Q: The target is an NADH:ubiquinone oxidoreductase 30kDa subunit domain-containing protein from the TACK group: MELSREAQMVDDLKRYFADKIIKAEIVRARRVNVEVKAGAHRDIIKFLKNRYDIRHIVTITGVDLGKDIELIYHLSPDNRQWLLNIRTKVPKDNPKIETIIDILPGAIFYEREVNDLLGVIFEGHEMPKHFILPDDWPEGEYPLRKDWKPKEGVPSARV

The starting design is a 73-residue minibinder: GKSFSENAAKLRLIFQTMKRIGKRLLAYTGDDEDAYDDFEKALNQNTDDEEYKEYLKKEYKEFLKEEKEERKQ

This is the structural model for those sequences.
């Protein structure tokens, strides 16, 4: 029986990255979810790009889970036929993670978006001003965090 | 009362953000399940108001349906 591309990829990830893979799941045809330890995401994304031609980043989703912020890197090959979701968590009280823009330059605006809305710092990515939020948005105010509350006079985010 | 106003403003920002994300995912995959999964996760983390959650889920589903129909053209 030939392994599908998804099954082969999951086997490779487990073999090459071992305990850095927290969970790997083929959700359905052409959909793979992989949870990885924080700090391992760069090497894993680089491996996927080089070995499986996963060269497109579709978007990055950030979600405040309480103690952690989850980052979901939605990756795809150029043929747009399937999606690989790399998930990792960073502590909300020290929300730092290395940038991937040197590996996948398309991530540049998605990292800025997550920084703006959730306060995740992408080390190695310089972000001079707000991207999604208005320029006069108060420093330290991250509207997608669970504990954030709108304050009088705070501008709404752009549509 | 007071929590309604604050909750609505925050959830509107989440909705706007997830619309951008959903549009990107739909454009590349042609499938709305990944967008809806991300939306549900973000929504569940930010409110316990079941009635308002169902309203927003319905609105998001309609958004994705409309985006799908536009892409057929």
């Amino acid at each position: 029986m030939e392994l599908s591309r998804e099954a082969q990829m999951v086997d490779d990830l487990k073999r090459y990255f071992a305990d850095k893979i927290i969970k790997a799941e083929i959700v359905r045809a052409r959909r793979v979810n992989v949870e990885v330890k924080a700090g391992a995401h760069r090497d894993i994304i680089k491996f996927l790009k080089n070995r499986y031609d996963i060269r497109h980043i579709v978007t990055i989703t950030g979600v405040d889970l309480g103690k952690d912020i989850e980052l979901i890197y939605h990756l795809s090959p150029d043929n747009r036929q399937w999606l690989l979701n790399i998930r990792t968590k960073v502590p909300k009280d020290n929300p730092k993670i290395e940038t991937i823009i040197d590996i996948l330059p398309g991530a540049i605006f998605y990292e800025r978006e997550v920084n703006d809305l959730l306060g995740v710092i992408f080390e190695g990515h310089e972000m001079p001003k707000h991207f999604i939020l208005p320029d006069d948005w108060p420093e330290g105010e991250y509207p997608l965090r669970k504990d954030w509350k709108p304050k009088e006079g705070v501008p709404s985010a752009r549509v | 009362g007071k929590s309604f106003s604050e909750n609505a403003a925050k959830l509107r920002l989440i909705f706007q953000t997830m619309k951008r994300i959903g549009k990107r995912l739909l454009a590349y995959t042609g499938d709305d399940e990944d967008a809806y999964d991300d939306f549900e996760k973000a929504l569940n983390q930010n409110t316990d108001d079941e009635e308002y959650k169902e309203y927003l889920k319905k609105e998001y589903k309609e958004f994705l349906k409309e985006e799908k129909e536009e892409r057929k053209q």

How does it sit?

A: All structures and binding effects here are computed, not measured, and may be mistaken. The binder's first helix lays Leu13, Thr17 and Leu25 along a surface running from the target's Trp148 past Leu117 to Val58. Its loop and second helix present acidic side chains to the target's Arg28 and Arg31.

Q: Tighter or looser binding after L13Y, L25E and Y28Q?

A: Far looser, by prediction, with no reliable placement on the target. Binder Leu13 originally touches the target's Pro143 and Trp148, while Leu25 and Tyr28 share target Val58. Burying a charge at 25 could be costly, but the three substitutions aren't separated.

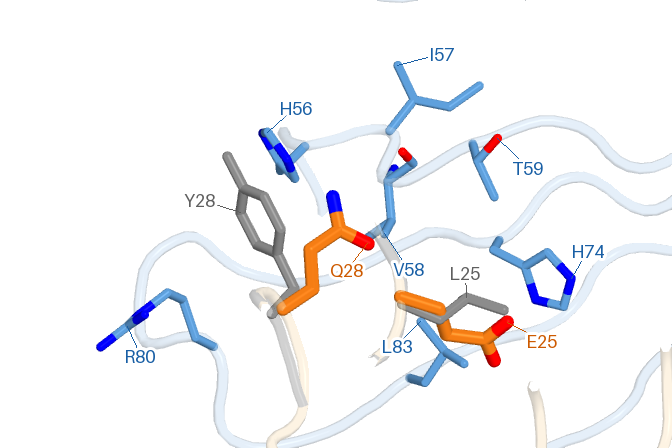
Y28Q and L25E are overlaid on the earlier pose near target Val58, His74 and Arg80, with old side chains gray, new ones orange and target residues blue. The close-ups each come from a single predicted structure, whose polar contacts are dashed; a bond that most other predictions lack is treated as absent in the text.

Q: I'm thinking about E33Q. Worth it?

A: Probably, yes. A gain in binding is predicted, and this becomes the working design. On the second helix, Gln33 still rests against the target's Arg28 but gives up the glutamate's salt bridge. The contacts don't explain the gain.

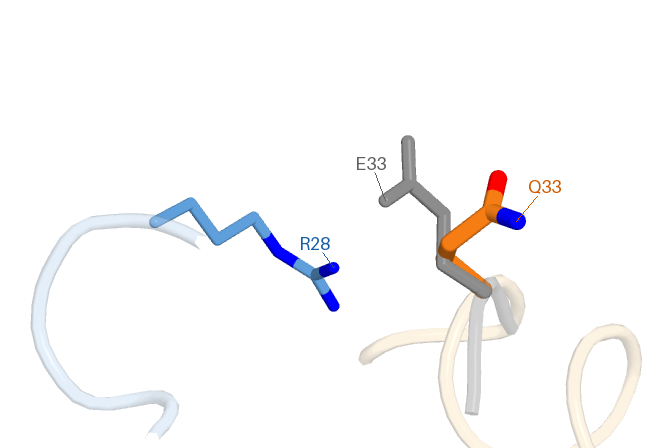
E33Q is shown beside target Arg28.

Q: Is the T29F candidate worse at binding than the working design?

A: Yes, it's predicted to be far worse. Thr29, ending the first helix, touches target Leu83; phenylalanine also reaches Ser76, Arg80 and Trp82. However, binder Leu25 loses its own contact with Leu83, suggesting that the ring crowds its neighbour.

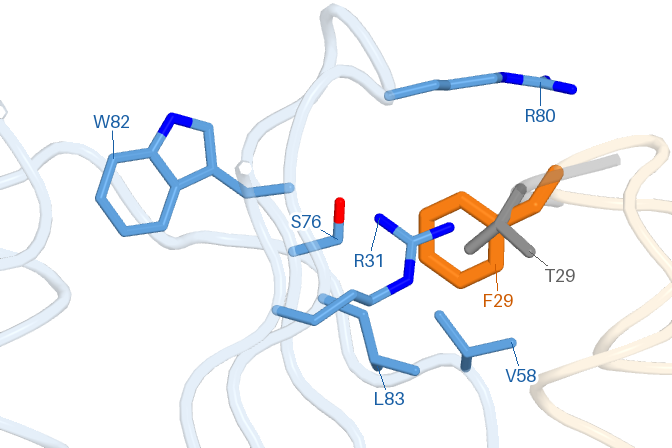
T29F is shown among target Ser76, Arg80, Trp82 and Leu83.

Q: Does D31N tighten or loosen binding?

A: It's predicted to loosen it greatly. Asp31, in the binder's loop, forms salt bridges with the target's Arg28 and Arg31, whereas the candidate finds no dependable binding position. Asparagine is similar in size but neutral, so the charge probably matters.

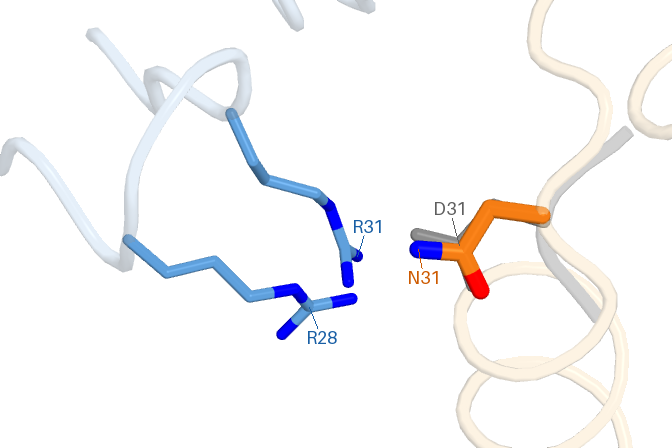
D31N is shown with target Arg28 and Arg31.

Q: Are I21F, Y28F and D38I worth making?

A: Probably not; binding is predicted to fall steeply. Phe21 keeps target Thr61 and adds Glu113, but Phe28 lacks the tyrosine's hydrogen bond to the target's Pro77 backbone, and Ile38 loses those to Thr61 and His74. Binder Leu25 also leaves target Val58. Any of these could contribute.

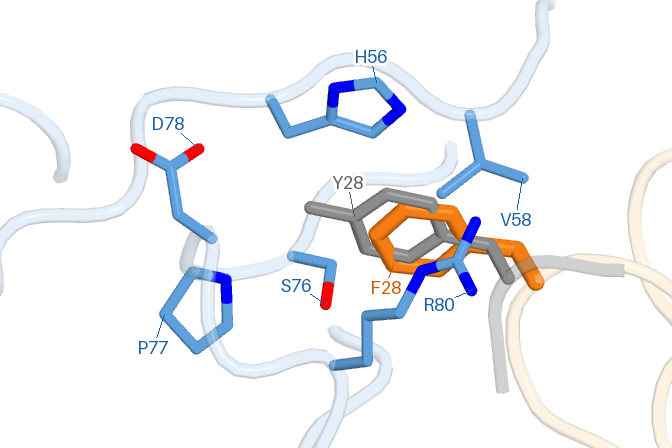
Y28F is shown near target His56, Val58 and Pro77.

Q: Does the candidate with Q16M, A27Q and T29E bind worse?

A: Yes, much worse in the prediction. Met16 gains target Val159, position 27 loses a faint touch on Arg80, and Glu29 trades Leu83 for a backbone hydrogen bond with Arg31. Binder Leu25 loses target Val58 and Leu83, so disturbed packing there may again be responsible.

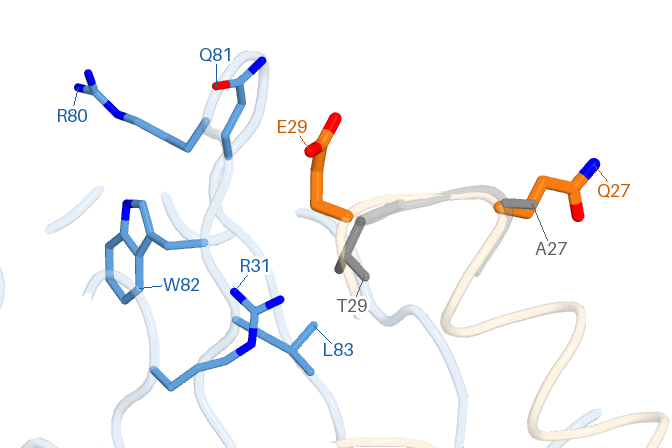
T29E and A27Q are shown near target Arg31, Arg80 and Leu83.

Q: Tighter or looser after R20P, Y28V and D34F?

A: Much looser is the expectation, and the bound arrangement is uncertain. The substitutions remove Arg20's salt bridge to target Glu113, Asp34's to target Arg28 and Arg31, and the binder's Tyr28 ring. Proline may also distort the first helix.

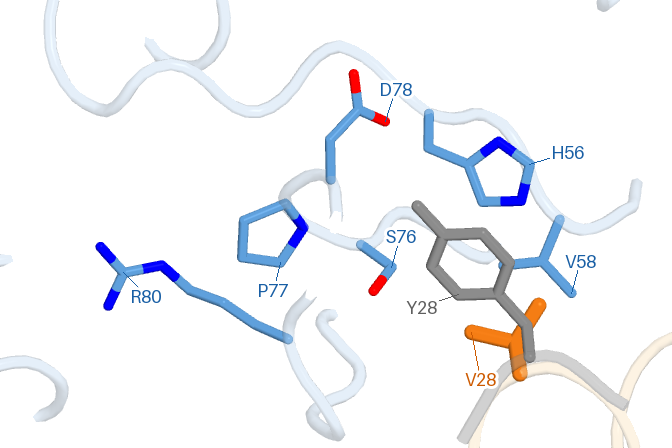
Y28V is shown near target His56, Val58 and Arg80.

Q: Would L25W be worthwhile?

A: Probably not; a large loss of binding is predicted. Leu25 nestles among the target's Val58, Thr59, His74 and Leu83. With tryptophan no convincing complex emerges, plausibly because the site is too small.

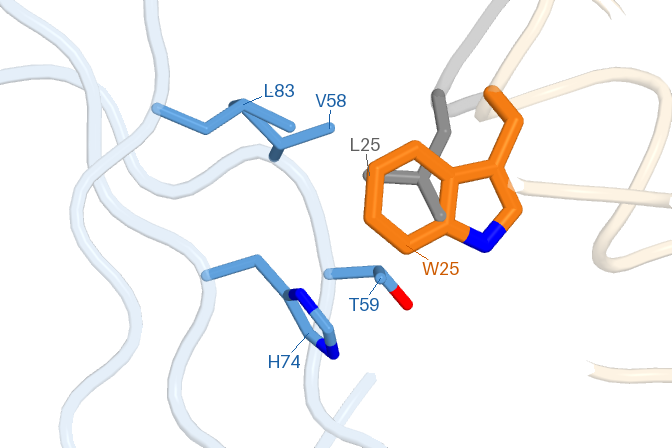
L25W is shown among target Val58, Thr59, His74 and Leu83.

Q: Is Q45V worse than the working design?

A: No, predicted binding is comparable, and it isn't kept. On the second helix, valine retains target Val63 and a backbone hydrogen bond with Lys146, losing Leu65 and the side-chain bond. A new salt bridge from binder Asp37 to target Arg28 may compensate.

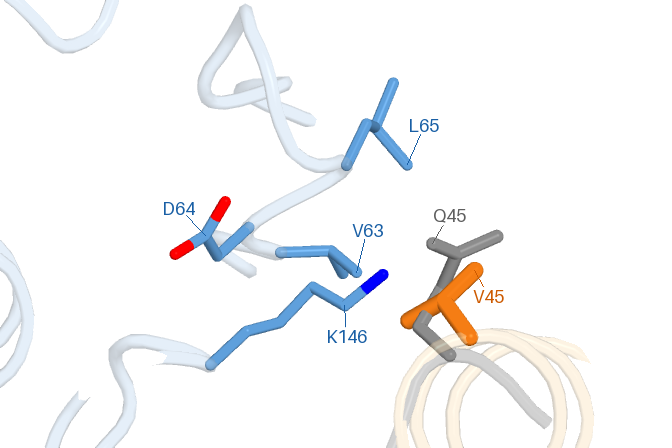
Q45V is shown near target Val63, Leu65 and Lys146.

Q: Which way does binding go with E6W, K10H and Y28N?

A: It's predicted to loosen. Trp6 meets target Pro150, and His10 bonds to the target backbone at Pro143 instead of Arg145 and Lys146. Asn28 bonds to target Ser76 but loses His56 and Pro77. These exchanges reveal no single cause.

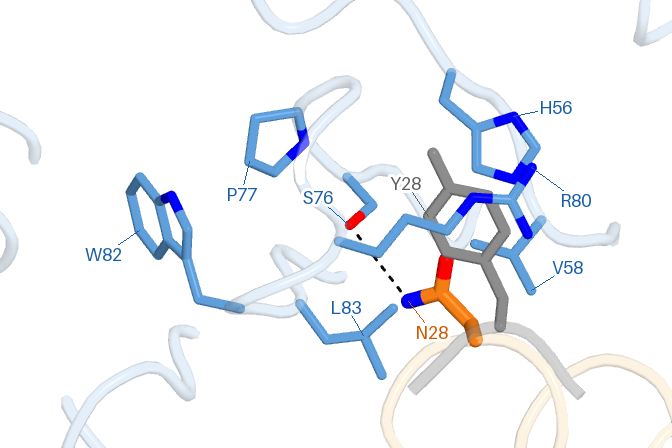
Y28N is shown near target Val58, Ser76 and Arg80.

Q: Is A9G worth it?

A: Not for binding; no real change is expected, so alanine stays. Neither residue makes lasting contact with the target from this spot on the first helix.

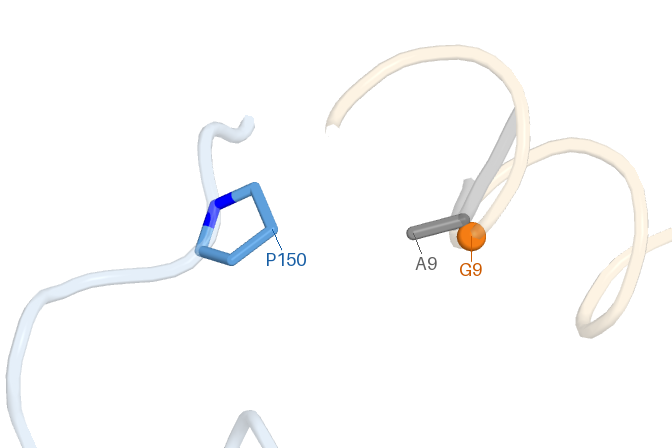
A9G is shown with target Pro150.

Q: Do A9E, K10N and Y28S make binding worse?

A: No, it's predicted to be better, and all three enter the working design. Glu9 reaches target Trp148 and Pro150, Asn10 moves its hydrogen bonding to the Pro143 backbone, and Ser28 keeps only Val58. Binder Arg12 also gains a bond to the target's Ala157 backbone. A closer fit along the target's tail may outweigh the lost ring, though no substitution can be credited alone.

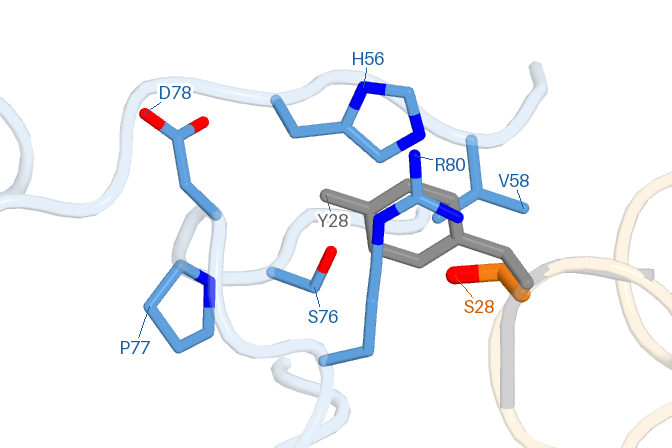
Y28S is shown near target His56, Val58 and Arg80.

Q: Tighter or looser with I14V, Q33N and D38H?

A: Looser, as modelled. Val14 keeps target Leu144, but the shorter Asn33 only grazes Arg28, and His38 holds Thr61 while losing the bond to His74. Binder contacts with target Ala157 and Val159 also drop away, so small losses may add up.

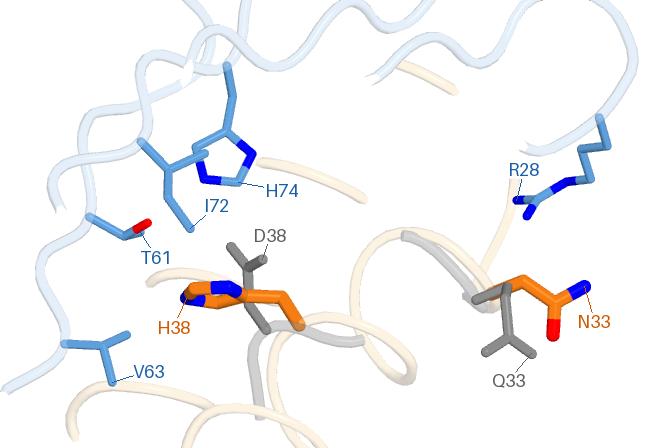
D38H and Q33N are shown near target Arg28, Thr61 and His74.

Q: Is there anything to gain from A27V, D37F and K41M?

A: Not in predicted binding, which stays about level, so they aren't adopted. Val27 sits clear of the target, Phe37 meets its Ile72 and Arg87, and Met41 swaps a salt bridge with target Glu70 for packing against Val63, Glu70 and Ile72. The trade appears even.

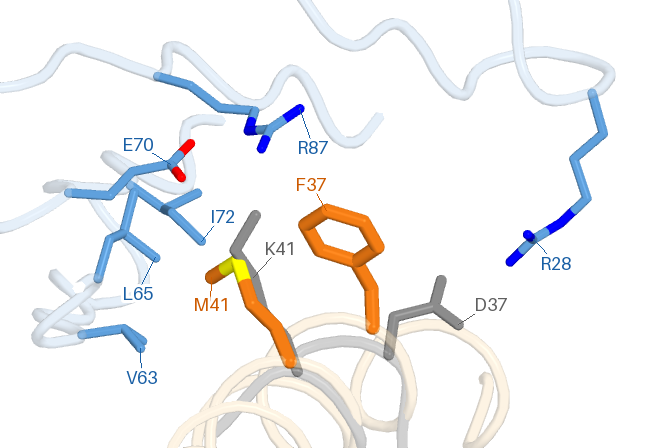
K41M and D37F are shown near target Glu70, Ile72 and Arg87.

Q: Is the candidate with Q16E, S28Y and D38T a weaker binder?

A: No, it's computed to be comparable, and the working design stands. Glu16 keeps target Val159, and Tyr28 regains its broad contacts and bond to Pro77. Thr38 touches target Thr61 and His74 without the aspartate's hydrogen bonds. The effects may cancel, or each may be small.

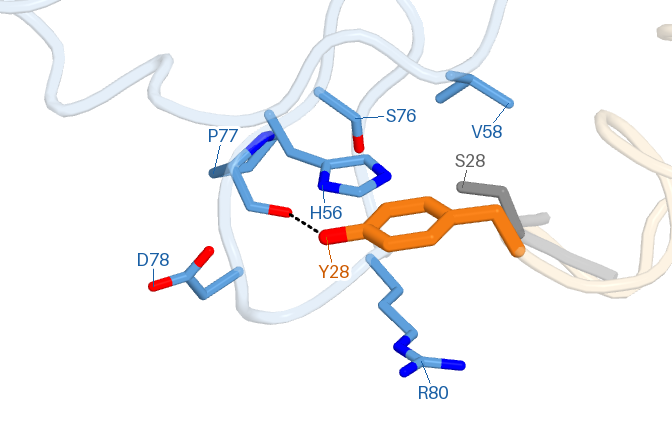
S28Y is shown near target His56, Pro77 and Arg80.

Q: Do E6Y, R12L and D31W leave binding tighter or looser?

A: Looser, according to the prediction. Tyr6 and Leu12 lose the target's tail contacts at Lys149, Pro150 and Ala157. Trp31 lies against target Arg28 and Arg31 without salt bridges, and binder Asp34 loses its bridge to Arg28. That fits a role for charge at 31 without isolating it.

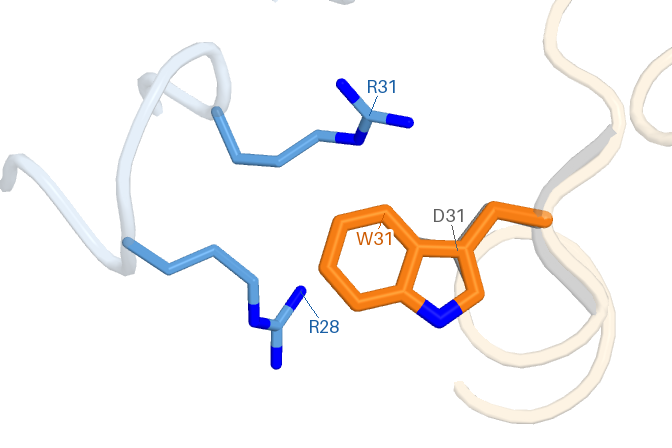
D31W is shown with target Arg28 and Arg31.

Q: Would D34K pay off?

A: Probably not; predicted binding drops sharply, with no trustworthy fit. Asp34, on the second helix, pairs with the target's Arg28 and Arg31, which would likely repel lysine.

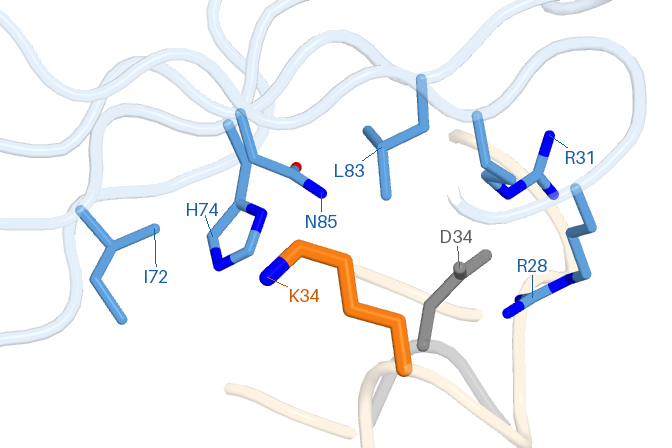
D34K is overlaid on the earlier pose near target Arg28, Arg31 and Leu83.

Q: Is T17I worse than the working design?

A: Yes, far worse in predicted binding. Thr17, midway along the first helix, contacts the target's Leu117 and Leu144. Isoleucine might seem suited to those leucines, yet the candidate can't be placed reliably. Perhaps its extra bulk doesn't fit.

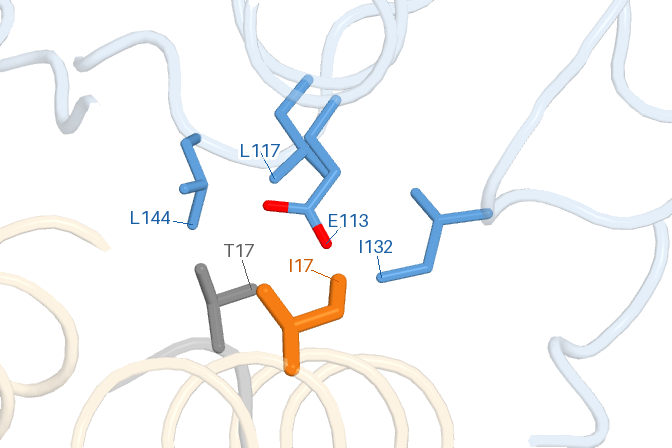
T17I is shown near target Leu117 and Leu144.

Q: Which design comes out best overall?

A: The one carrying A9E, K10N, Y28S and E33Q, predicted to bind far better than the start: GKSFSENAENLRLIFQTMKRIGKRLLASTGDDQDAYDDFEKALNQNTDDEEYKEYLKKEYKEFLKEEKEERKQ

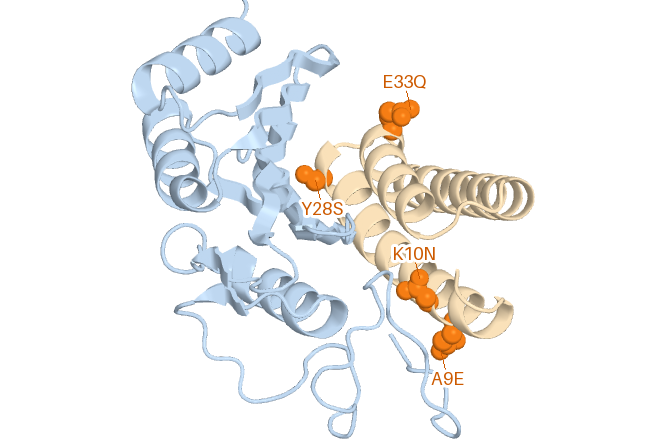
The final complex has the target in pale blue, the binder in pale orange and the substituted side chains as orange spheres.

Q: What does this target want from a binder?

A: The predictions favor aspartates at binder positions 31 and 34, facing the target's Arg28 and Arg31, with neutral glutamine at 33. They favor leucine at 25 against the target's strands and compact threonine at 17. Binder Arg20 and Arg24 pair with target Glu113, and Asp38 bonds to Thr61 and His74, though none is varied alone. The binder's Glu9, Asn10 and Ser28 are favored as a set, while position 45 tolerates valine.

They argue against neutralizing 31, reversing the charge at 34, or adding bulk at 17, 25 or 29. Extra contacts at one position seem a poor bargain when they unsettle the binder's Leu25.